The target is a cyanobacterial protein annotated as an oligoketide cyclase/lipid transport protein.

Target sequence: MNEEDLLPTSLDGSELLEPEPTVEAADAVEITTEARERERCLTARIAIARPLEPIWQVLTNYEALPEFIPSLEASRRLAHPHGGVRVEQIGFQQLLRVNFRARVVLDLDEIYPEQIHFRMVEGDFRRFEGYWSLAPTTDPTAGEVTTLTYNLTVLPPRTMPVGLIAQRLRRDLTVNLLAIRQRVTGT

Its site is mostly loop: one stretch supplies Q93, L95, L96, N99 and F100, and another runs from R158 through T159 and M160 to P161, followed by helical L164 and I165. The surface is largely hydrophobic, with a positive charge at R158.

The starting binder is a 65-residue minibinder that meets the site with two helices: MEELEKIAYSLFVIVNELVELYEKTGDPLIKELAKRVALLYSAVVKKIEELEAKEKKKGKKGKKQ

Co-folded model of the target and the binder:
Amino acid sequence: MNEEDLLPTSLDGSELLEPEPTVEAADAVEITTEARERERCLTARIAIARPLEPIWQVLTNYEALPEFIPSLEASRRLAHPHGGVRVEQIGFQQLLRVNFRARVVLDLDEIYPEQIHFRMVEGDFRRFEGYWSLAPTTDPTAGEVTTLTYNLTVLPPRTMPVGLIAQRLRRDLTVNLLAIRQRVTGT
Amino acid sequence: MEELEKIAYSLFVIVNELVELYEKTGDPLIKELAKRVALLYSAVVKKIEELEAKEKKKGKKGKKQ
């Protein structure tokens, strides 16, 4: 029984001791959910200590999103019948990948540099629409800060329990916003 | 139709429970079970969609209650 094992092994989880940049993780992402019958409207916010332009570039590089958004398997530009922006996105339960997926085809309206509105034109939900919003502020301590807001209204089909969908979306939004912040600010 | 929707709903719940159990245990058998139930869910949903498409083609008048 050697106690010398105190070392590295426990560090694998790890270096989680590396706190995220100064924020309490519990407060890093704010999410509210409003319910109306089987519709859910989720609004999630995160502050990112950057001007809005680099965030805009990350958000609008739609085909690169799966590189760092864990719940997103694919994000592909499609031809748009009228020259707009259309993107097919396939999300999955991260552990099941190909066996449990949800697909949306979104039309996006980019209102550079502060808003991206999206609506589903085809896919696995009855309603799926909302927006990203970038709101710059100046913090006396942190300098340029952008509040990134994601808003989603979703109506799942009757084959999907709305409570479980909302619960999953809250988890995914928290992770996704943190991942976006890290993509913009780190490495 | 409503029966298949109830079945799909139940399969969705089971997949969610299996995924959460896999997250806690790391057991590859649980992951395989979740995967197979997810396939069953998808098959039931596909059948529902086929039936809905047939109902719309028959004319929405469905007179006979």
């Amino acid at each position: 029984m050697n106690e010398e094992d105190l070392l590295p092994t426990s560090l694998d989880g790890s270096e989680l001791l590396e706190p995220e940049p100064t924020v309490e993780a519990a407060d890093a992402v704010e999410i509210t959910t409003e319910a109306r019958e089987r519709e859910r409207c989720l609004t999630a916010r995160i502050a990112i200590a950057r001007p809005l332009e680099p965030i805009w570039q990350v958000l609008t590089n739609y085909e690169a999103l799966p590189e760092f958004i864990p719940s997103l398997e694919a994000s592909r530009r499609l031809a748009h019948p009228h020259g707009g922006v259309r993107v097919e996105q396939i999300g999955f339960q991260q552990l099941l990948r190909v066996n449990f997926r949800a697909r949306v085809v979104l039309d996006l309206d980019e209102i550079y540099p502060e808003q991206i509105h999206f609506r589903m034109v085809e896919g696995d939900f009855r309603r799926f629409e909302g927006y990203w919003s970038l709101a710059p502020t100046t913090d006396p301590t942190a300098g340029e800060v952008t509040t990134l807001t994601y808003n989603l209204t979703v109506l799942p089909p009757r084959t999907m329990p709305v409570g479980l969908i909302a619960q999953r979306l809250r988890r995914d939004l928290t992770v996704n916003l943190l991942a976006i912040r890290q993509r913009v600010t780190g490495t | 139709m409503e029966e298949l929707e109830k079945i799909a709903y139940s399969l969705f719940v089971i997949v969610n429970e299996l995924v959460e159990l896999y997250e806690k245990t790391g057991d590859p058998l649980i992951k395989e079970l979740a995967k197979r139930v997810a396939l069953l869910y998808s098959a039931v949903v596909k059948k529902i969609e086929e039936l809905e498409a047939k109902e719309k083609k028959k004319g929405k008048k469905g007179k006979k209650q």

Every structure and effect described here is a prediction, and none rests on a binding measurement. Each mutant is made from, and compared with, the best design so far, called the reference. Changes always refer to binder residues.

## Mutant 1: positions 13 and 38

V13->E + A38->L, when placed in the reference, shifts predicted binding very unfavorably. In the reference, V13 on helix 1 touches target L164, while A38 on helix 2 sits against target N99 and F100. The mutant has no reliable bound pose. A charge beside leucine or extra bulk against the loop could each be responsible.

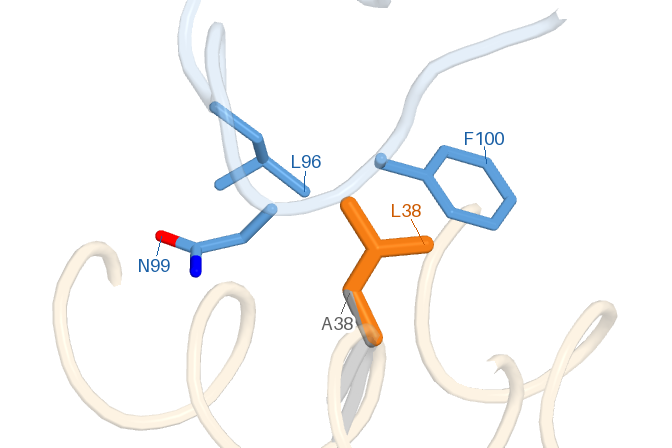
A38->L overlaid on the reference pose near target L96, N99 and F100, with the old side chain gray, the new one orange and target residues blue. Here and below, any dashes link polar atoms that lie close in one sampled model; the text counts only contacts that most of the models share.

## Mutant 2: positions 9, 12 and 38

The Y9->R + F12->E + A38->P variant is predicted to lose affinity. Binder F12 normally nestles among target F100, M160, P161, L164 and I165, with Y9 alongside on M160 and P161. The mutant docks differently: E12 makes a salt bridge to target R38 and a hydrogen bond to the V162 backbone, R9 finds no lasting partner, and binder P38 meets L164. The new polar contacts apparently cannot replace the hydrophobic cluster, and proline may also strain helix 2.

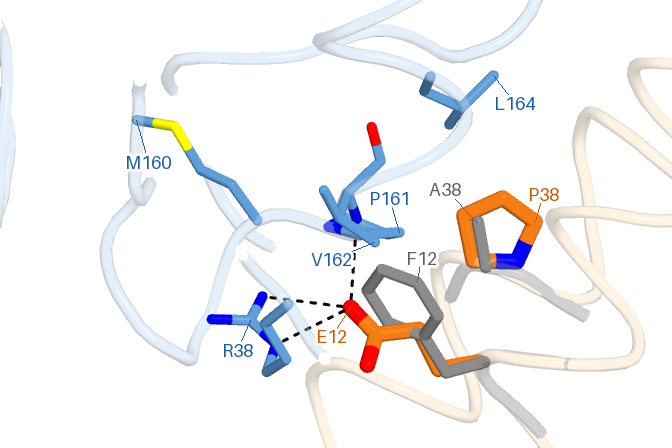
F12->E and A38->P, with the old binder overlaid on the new pose, near target R38, V162 and L164.

## Mutant 3: positions 5 and 48

Introducing E5->K + I48->M sharply lowers predicted affinity, leaving no dependable pose. Binder E5 forms a salt bridge with target R158, whereas I48 only grazes T159. Turning that attraction into repulsion is the likelier cause, although the changes are not tested separately.

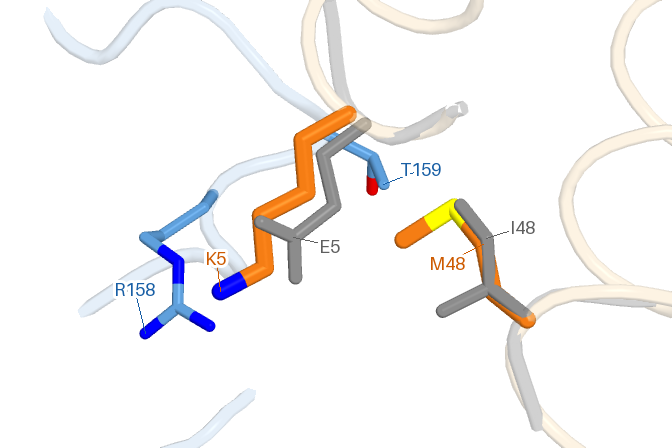
E5->K and I48->M overlaid on the reference pose beside target R158 and T159.

## Mutant 4: positions 8, 12 and 20

Under A8->P + F12->W + E20->D, computed affinity goes down steeply. Binder A8 rests on target T159, F12 fills the hydrophobic center, and E20 brushes Q167 and R171. No convincing complex emerges. Proline removes a backbone hydrogen bond donor from helix 1, and tryptophan may be too large for the space phenylalanine occupies.

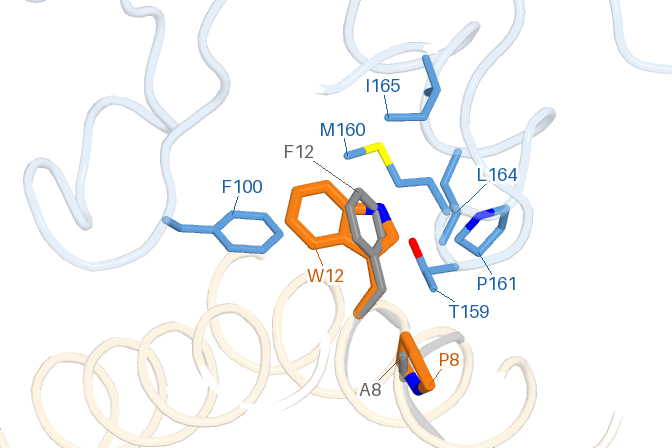
F12->W and A8->P overlaid on the reference pose among target F100, T159, P161 and L164.

## Mutant 5: positions 9, 12 and 65

One would expect the Y9->R + F12->E + Q65->R variant to bind more weakly than the reference. The binder again relocates, with E12 pairing with target R38 and the V162 backbone, and R9 losing the hold Y9 has on M160 and P161. Terminal position 65 stays clear of the target either way. The resemblance to mutant 2 suggests that the shared changes at 9 and 12 suffice to move the binder.

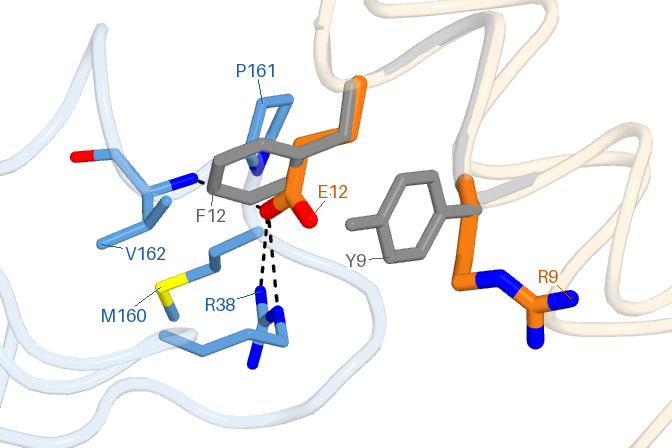
F12->E and Y9->R, with the old binder overlaid on the new pose, near target R38, P161 and V162.

## Mutant 6: positions 19, 34 and 35

V19->A + A34->S + K35->R shifts modelled binding strongly for the worse. In the reference, V19 covers target Q93 and L96, A34 touches L96, and K35 lies against N99. Now A19 merely skims L95, S34 is disengaged, and R35 hardly reaches N99. As the pose slides, binder F12 loses L164, and V15 and A38 lose F100. Nonpolar cover near L96 may therefore help seat the whole interface.

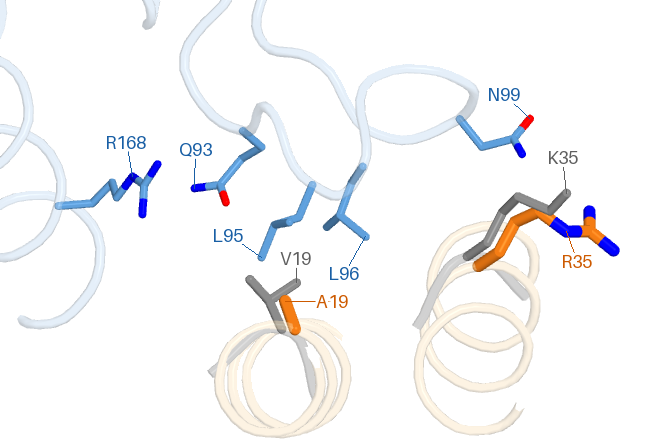
V19->A and K35->R beside target Q93, L95, L96 and N99.

## Mutant 7: positions 9 and 20

The Y9->I + E20->K variant is predicted to gain affinity. I9 keeps the tyrosine's contacts with target M160 and P161 and adds T159 and L6, while binder Y41 gains a hydrogen bond to the T159 backbone. K20 only swaps faint contact with Q167 and R171 for faint contact with target L16. A compact hydrophobic side chain may fit the loop better, though the lysine could contribute. Both changes enter the reference.

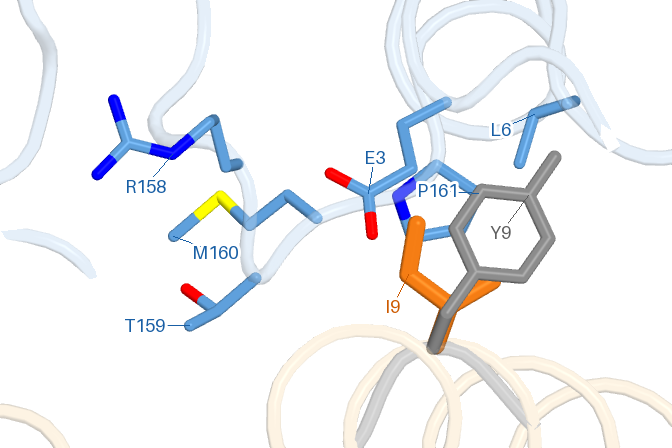
Y9->I, with the old binder overlaid on the new pose, near target L6, T159, M160 and P161.

## Mutant 8: positions 5, 12 and 41

Introducing E5->Y + F12->L + Y41->F greatly lowers expected affinity, and the pose becomes uncertain. Tyrosine cannot form E5's salt bridge to target R158, leucine offers the hydrophobic center less surface, and phenylalanine lacks the hydroxyl Y41 presents to T159. The result cannot be assigned to any one loss.

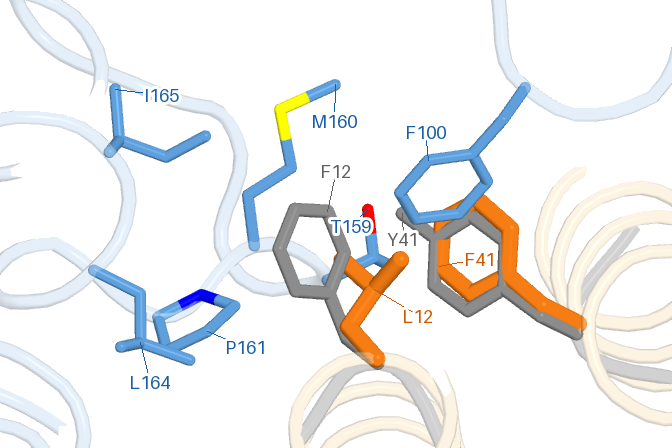
F12->L and Y41->F overlaid on the reference pose near target F100, T159, M160 and L164.

## Mutant 9: positions 35 and 38

Under K35->V + A38->T, predicted affinity goes down. In this reference, K35 leans on target L96, a contact the shorter valine cannot keep. T38 touches F100 as well as alanine's partner N99, but the pose shifts and binder V19 leaves Q93. Both new residues branch at the beta carbon, which helices tolerate less well, so the added contact may come at a structural cost.

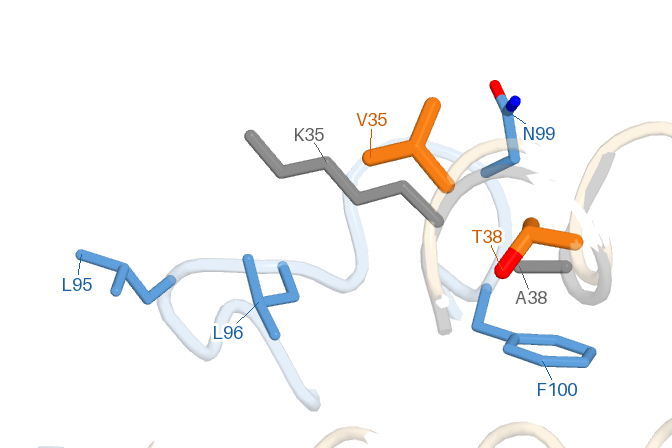
A38->T and K35->V near target L96, N99 and F100.

## Mutant 10: positions 6, 8 and 9

One would expect K6->M + A8->L + I9->W to bind far more weakly. Binder K6 touches target M1, A8 lies against T159, and I9 follows the loop from T159 to P161. The mutant has no trustworthy pose. Enlarging two neighbors so close to that loop plausibly crowds it.

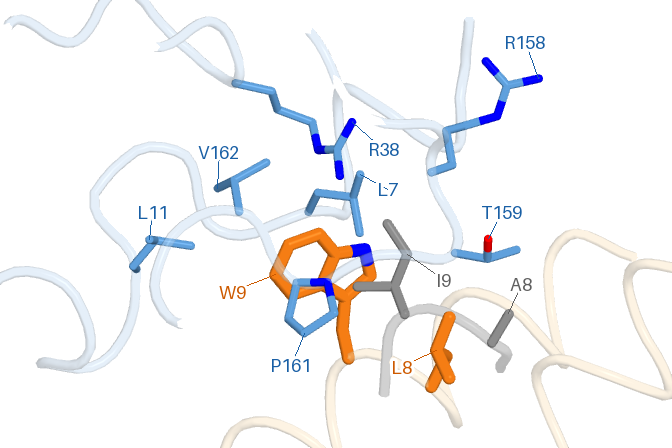
I9->W and A8->L near target R158, T159 and P161.

## Mutant 11: positions 17, 39 and 41

E17->Y + L39->Y + Y41->L shifts computed binding very unfavorably, with no settled pose. Binder E17 has no regular partner, L39 contacts target N99, and Y41 links F100 with the T159 backbone. Leucine cannot supply that hydrogen bond, which may matter here, though extra bulk at 39 is also a candidate.

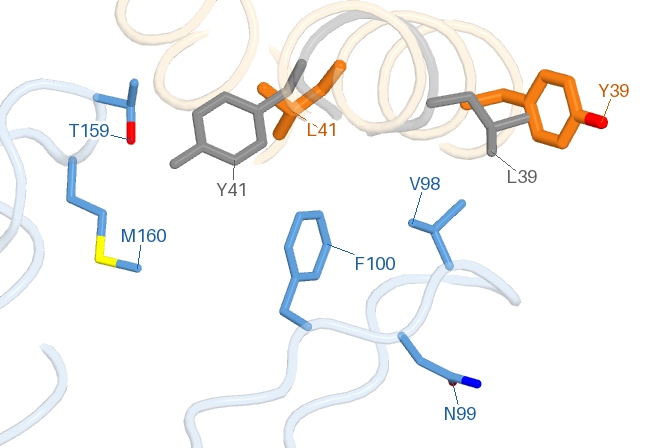
Y41->L and L39->Y near target N99, F100 and T159.

## Mutant 12: positions 9, 13 and 20

The I9->R + V13->I + K20->E variant is predicted to gain affinity. In a shifted pose, R9 extends along target R158 to P161 and donates a hydrogen bond to the R158 backbone, despite the nearby like charge. I13 settles on P161, which valine only grazes, and binder Y41 adds packing against T159. The restored E20 has no persistent contact.

Arginine at 9 also appears in mutants 2 and 5, where F12 is replaced, so its usefulness may depend on F12 holding the binder in place. All three changes are carried into the reference.

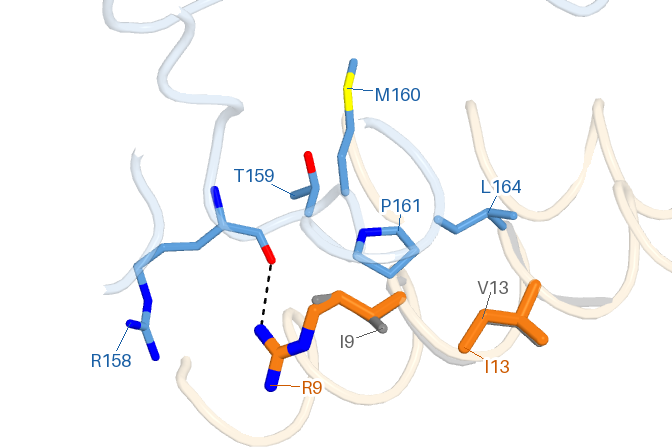
I9->R and V13->I, with the old binder overlaid on the new pose, along target R158, T159, M160 and P161.

## Mutant 13: positions 16 and 38

Introducing N16->T + A38->D lowers modelled affinity. T16 gives up asparagine's contact with target L164 and only brushes F100. D38 trades F100 for V98 and a hydrogen bond to the N99 backbone. With the pose displaced, binder V15 loses F100, V19 loses Q93, and K35 loses L96. The new hydrogen bond seems a poor exchange for that packing.

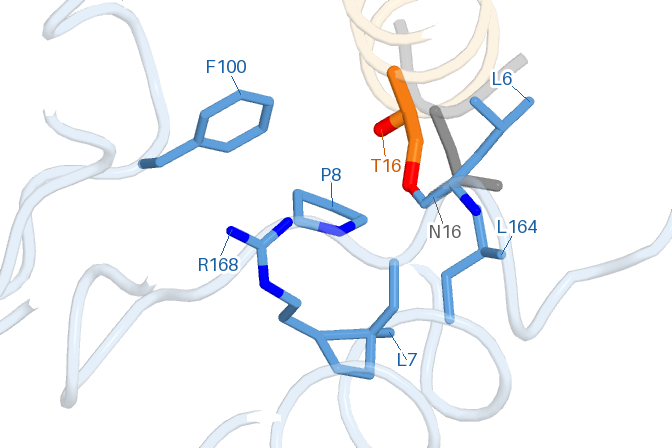
N16->T near target F100 and L164.

## Mutant 14: positions 2, 5 and 9

Under E2->Q + E5->Q + R9->K, predicted affinity falls drastically and no pose is well supported. All three binder positions approach target R158, though E2 only just. Neutralizing the glutamates removes the salt bridge and leaves a positive lysine near R158 with less compensating charge. Lysine also lacks arginine's versatile guanidinium group, so these similar-looking replacements may undo several things at once.

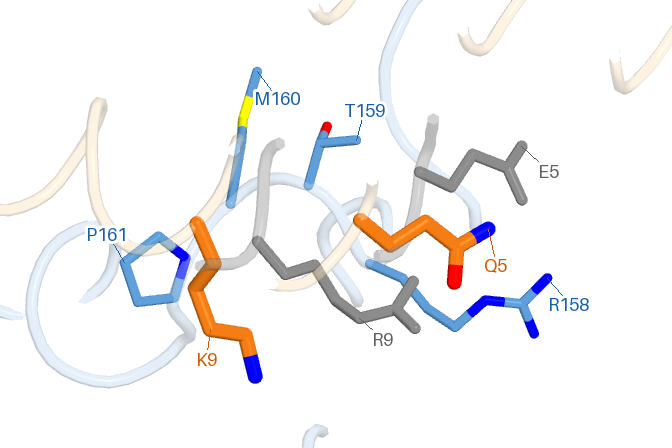
R9->K and E5->Q beside target R158, T159, M160 and P161.

## Mutant 15: positions 9 and 35

One would expect R9->Y + K35->Y to bind much more weakly than the reference. Y9 still covers target T159, M160 and P161 but loses R158, including the backbone hydrogen bond, and binder Y41 no longer packs against T159. Y35 retains the L96 contact. The visible losses point toward position 9, but they do not fully explain so large a drop.

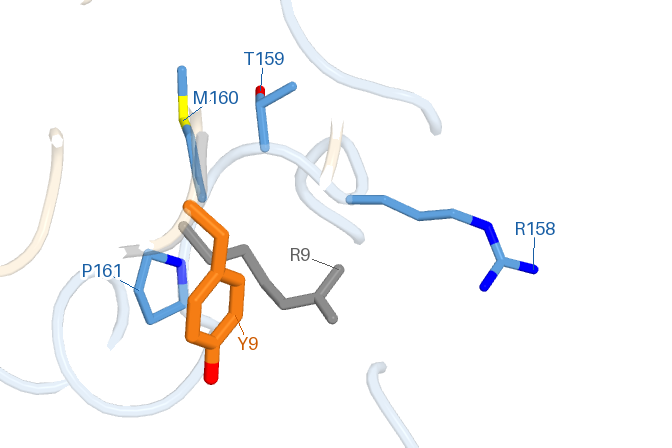
R9->Y along target R158, T159, M160 and P161.

## Mutant 16: positions 16, 20 and 38

N16->D + E20->W + A38->W shifts predicted binding heavily for the worse, leaving the pose undetermined. Aspartate brings charge to a position facing target L164, while E20 has no contact to lose. Tryptophan at 38 probably overfills the space beside N99 and F100, consistent with the setbacks accompanying every other replacement of this alanine.

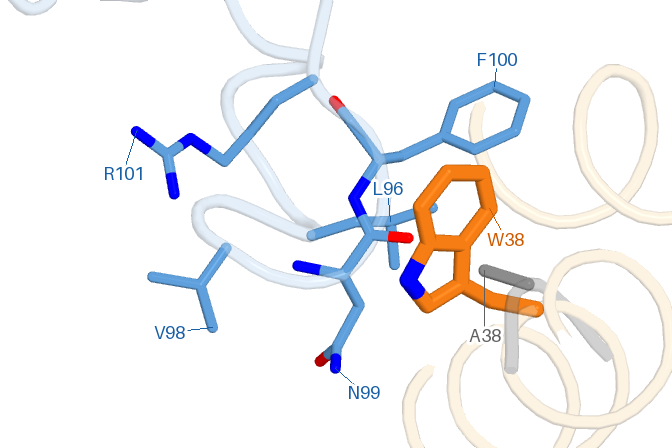
A38->W overlaid on the reference pose near target V98, N99 and F100.

## Mutant 17: positions 16, 20 and 41

The N16->T + E20->S + Y41->S variant is predicted to lose a great deal of affinity. T16 keeps target L164 this time, and position 20 stays unengaged. S41, however, loses tyrosine's packing on F100 and T159 and its hydrogen bonds to T159. The pose shifts, bringing binder A38 onto V98 while V15 leaves F100 and V19 leaves Q93. Serine has a hydroxyl but apparently lacks the reach to use it.

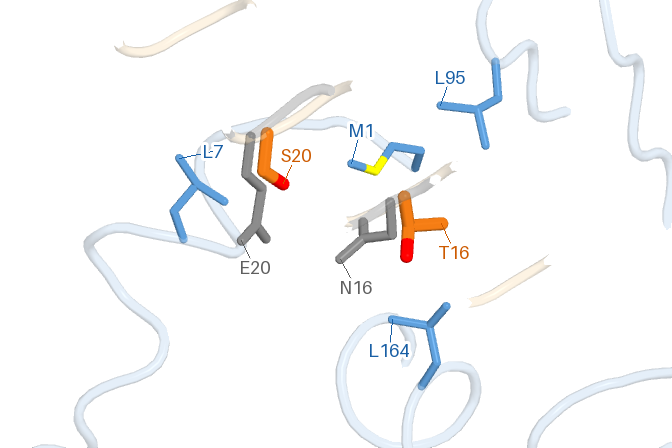
N16->T and E20->S, with the old binder overlaid on the new pose, near target L7, L95 and L164.

## What the target favors

The best design is mutant 12, which differs from the start by Y9->R + V13->I. It is predicted to bind far better than the start, with a confidently modelled interface.

Final sequence: MEELEKIARSLFIIVNELVELYEKTGDPLIKELAKRVALLYSAVVKKIEELEAKEKKKGKKGKKQ

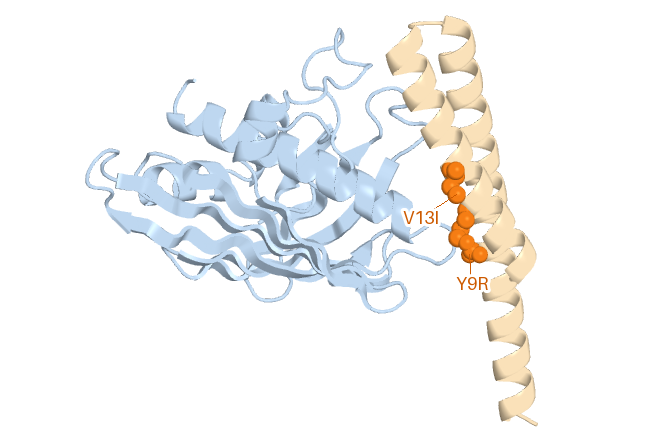
The final complex, with the target pale blue, the binder pale orange and the side chains changed from the start as orange spheres.

Because every mutant combines changes, the preferences at individual positions are inferences. At the center, the predictions favor phenylalanine at binder position 12, among target F100, M160, P161, L164 and I165, supported by V15 on F100 and neutral N16 on L164. Tyrosine at 41 supplies both a ring for F100 and hydrogen bonding to T159.

Along target R158 to P161, the predictions favor an acidic residue at binder 5, a small one at 8, arginine at 9 provided F12 is retained, and isoleucine at 13. On the other loop, they favor binder V19 against target Q93, L95 and L96, the long side chain of K35 on L96, and alanine at 38 beside N99 and F100. Binder Y22, L39 and V45 complete the rim, while position 20 contributes little direct contact.

The predictions argue against removing the negative charge facing target R158, putting acidic residues against the hydrophobic patch, enlarging binder positions 8 or 38, placing proline within the helices, and replacing F12 or Y41, even with close chemical relatives.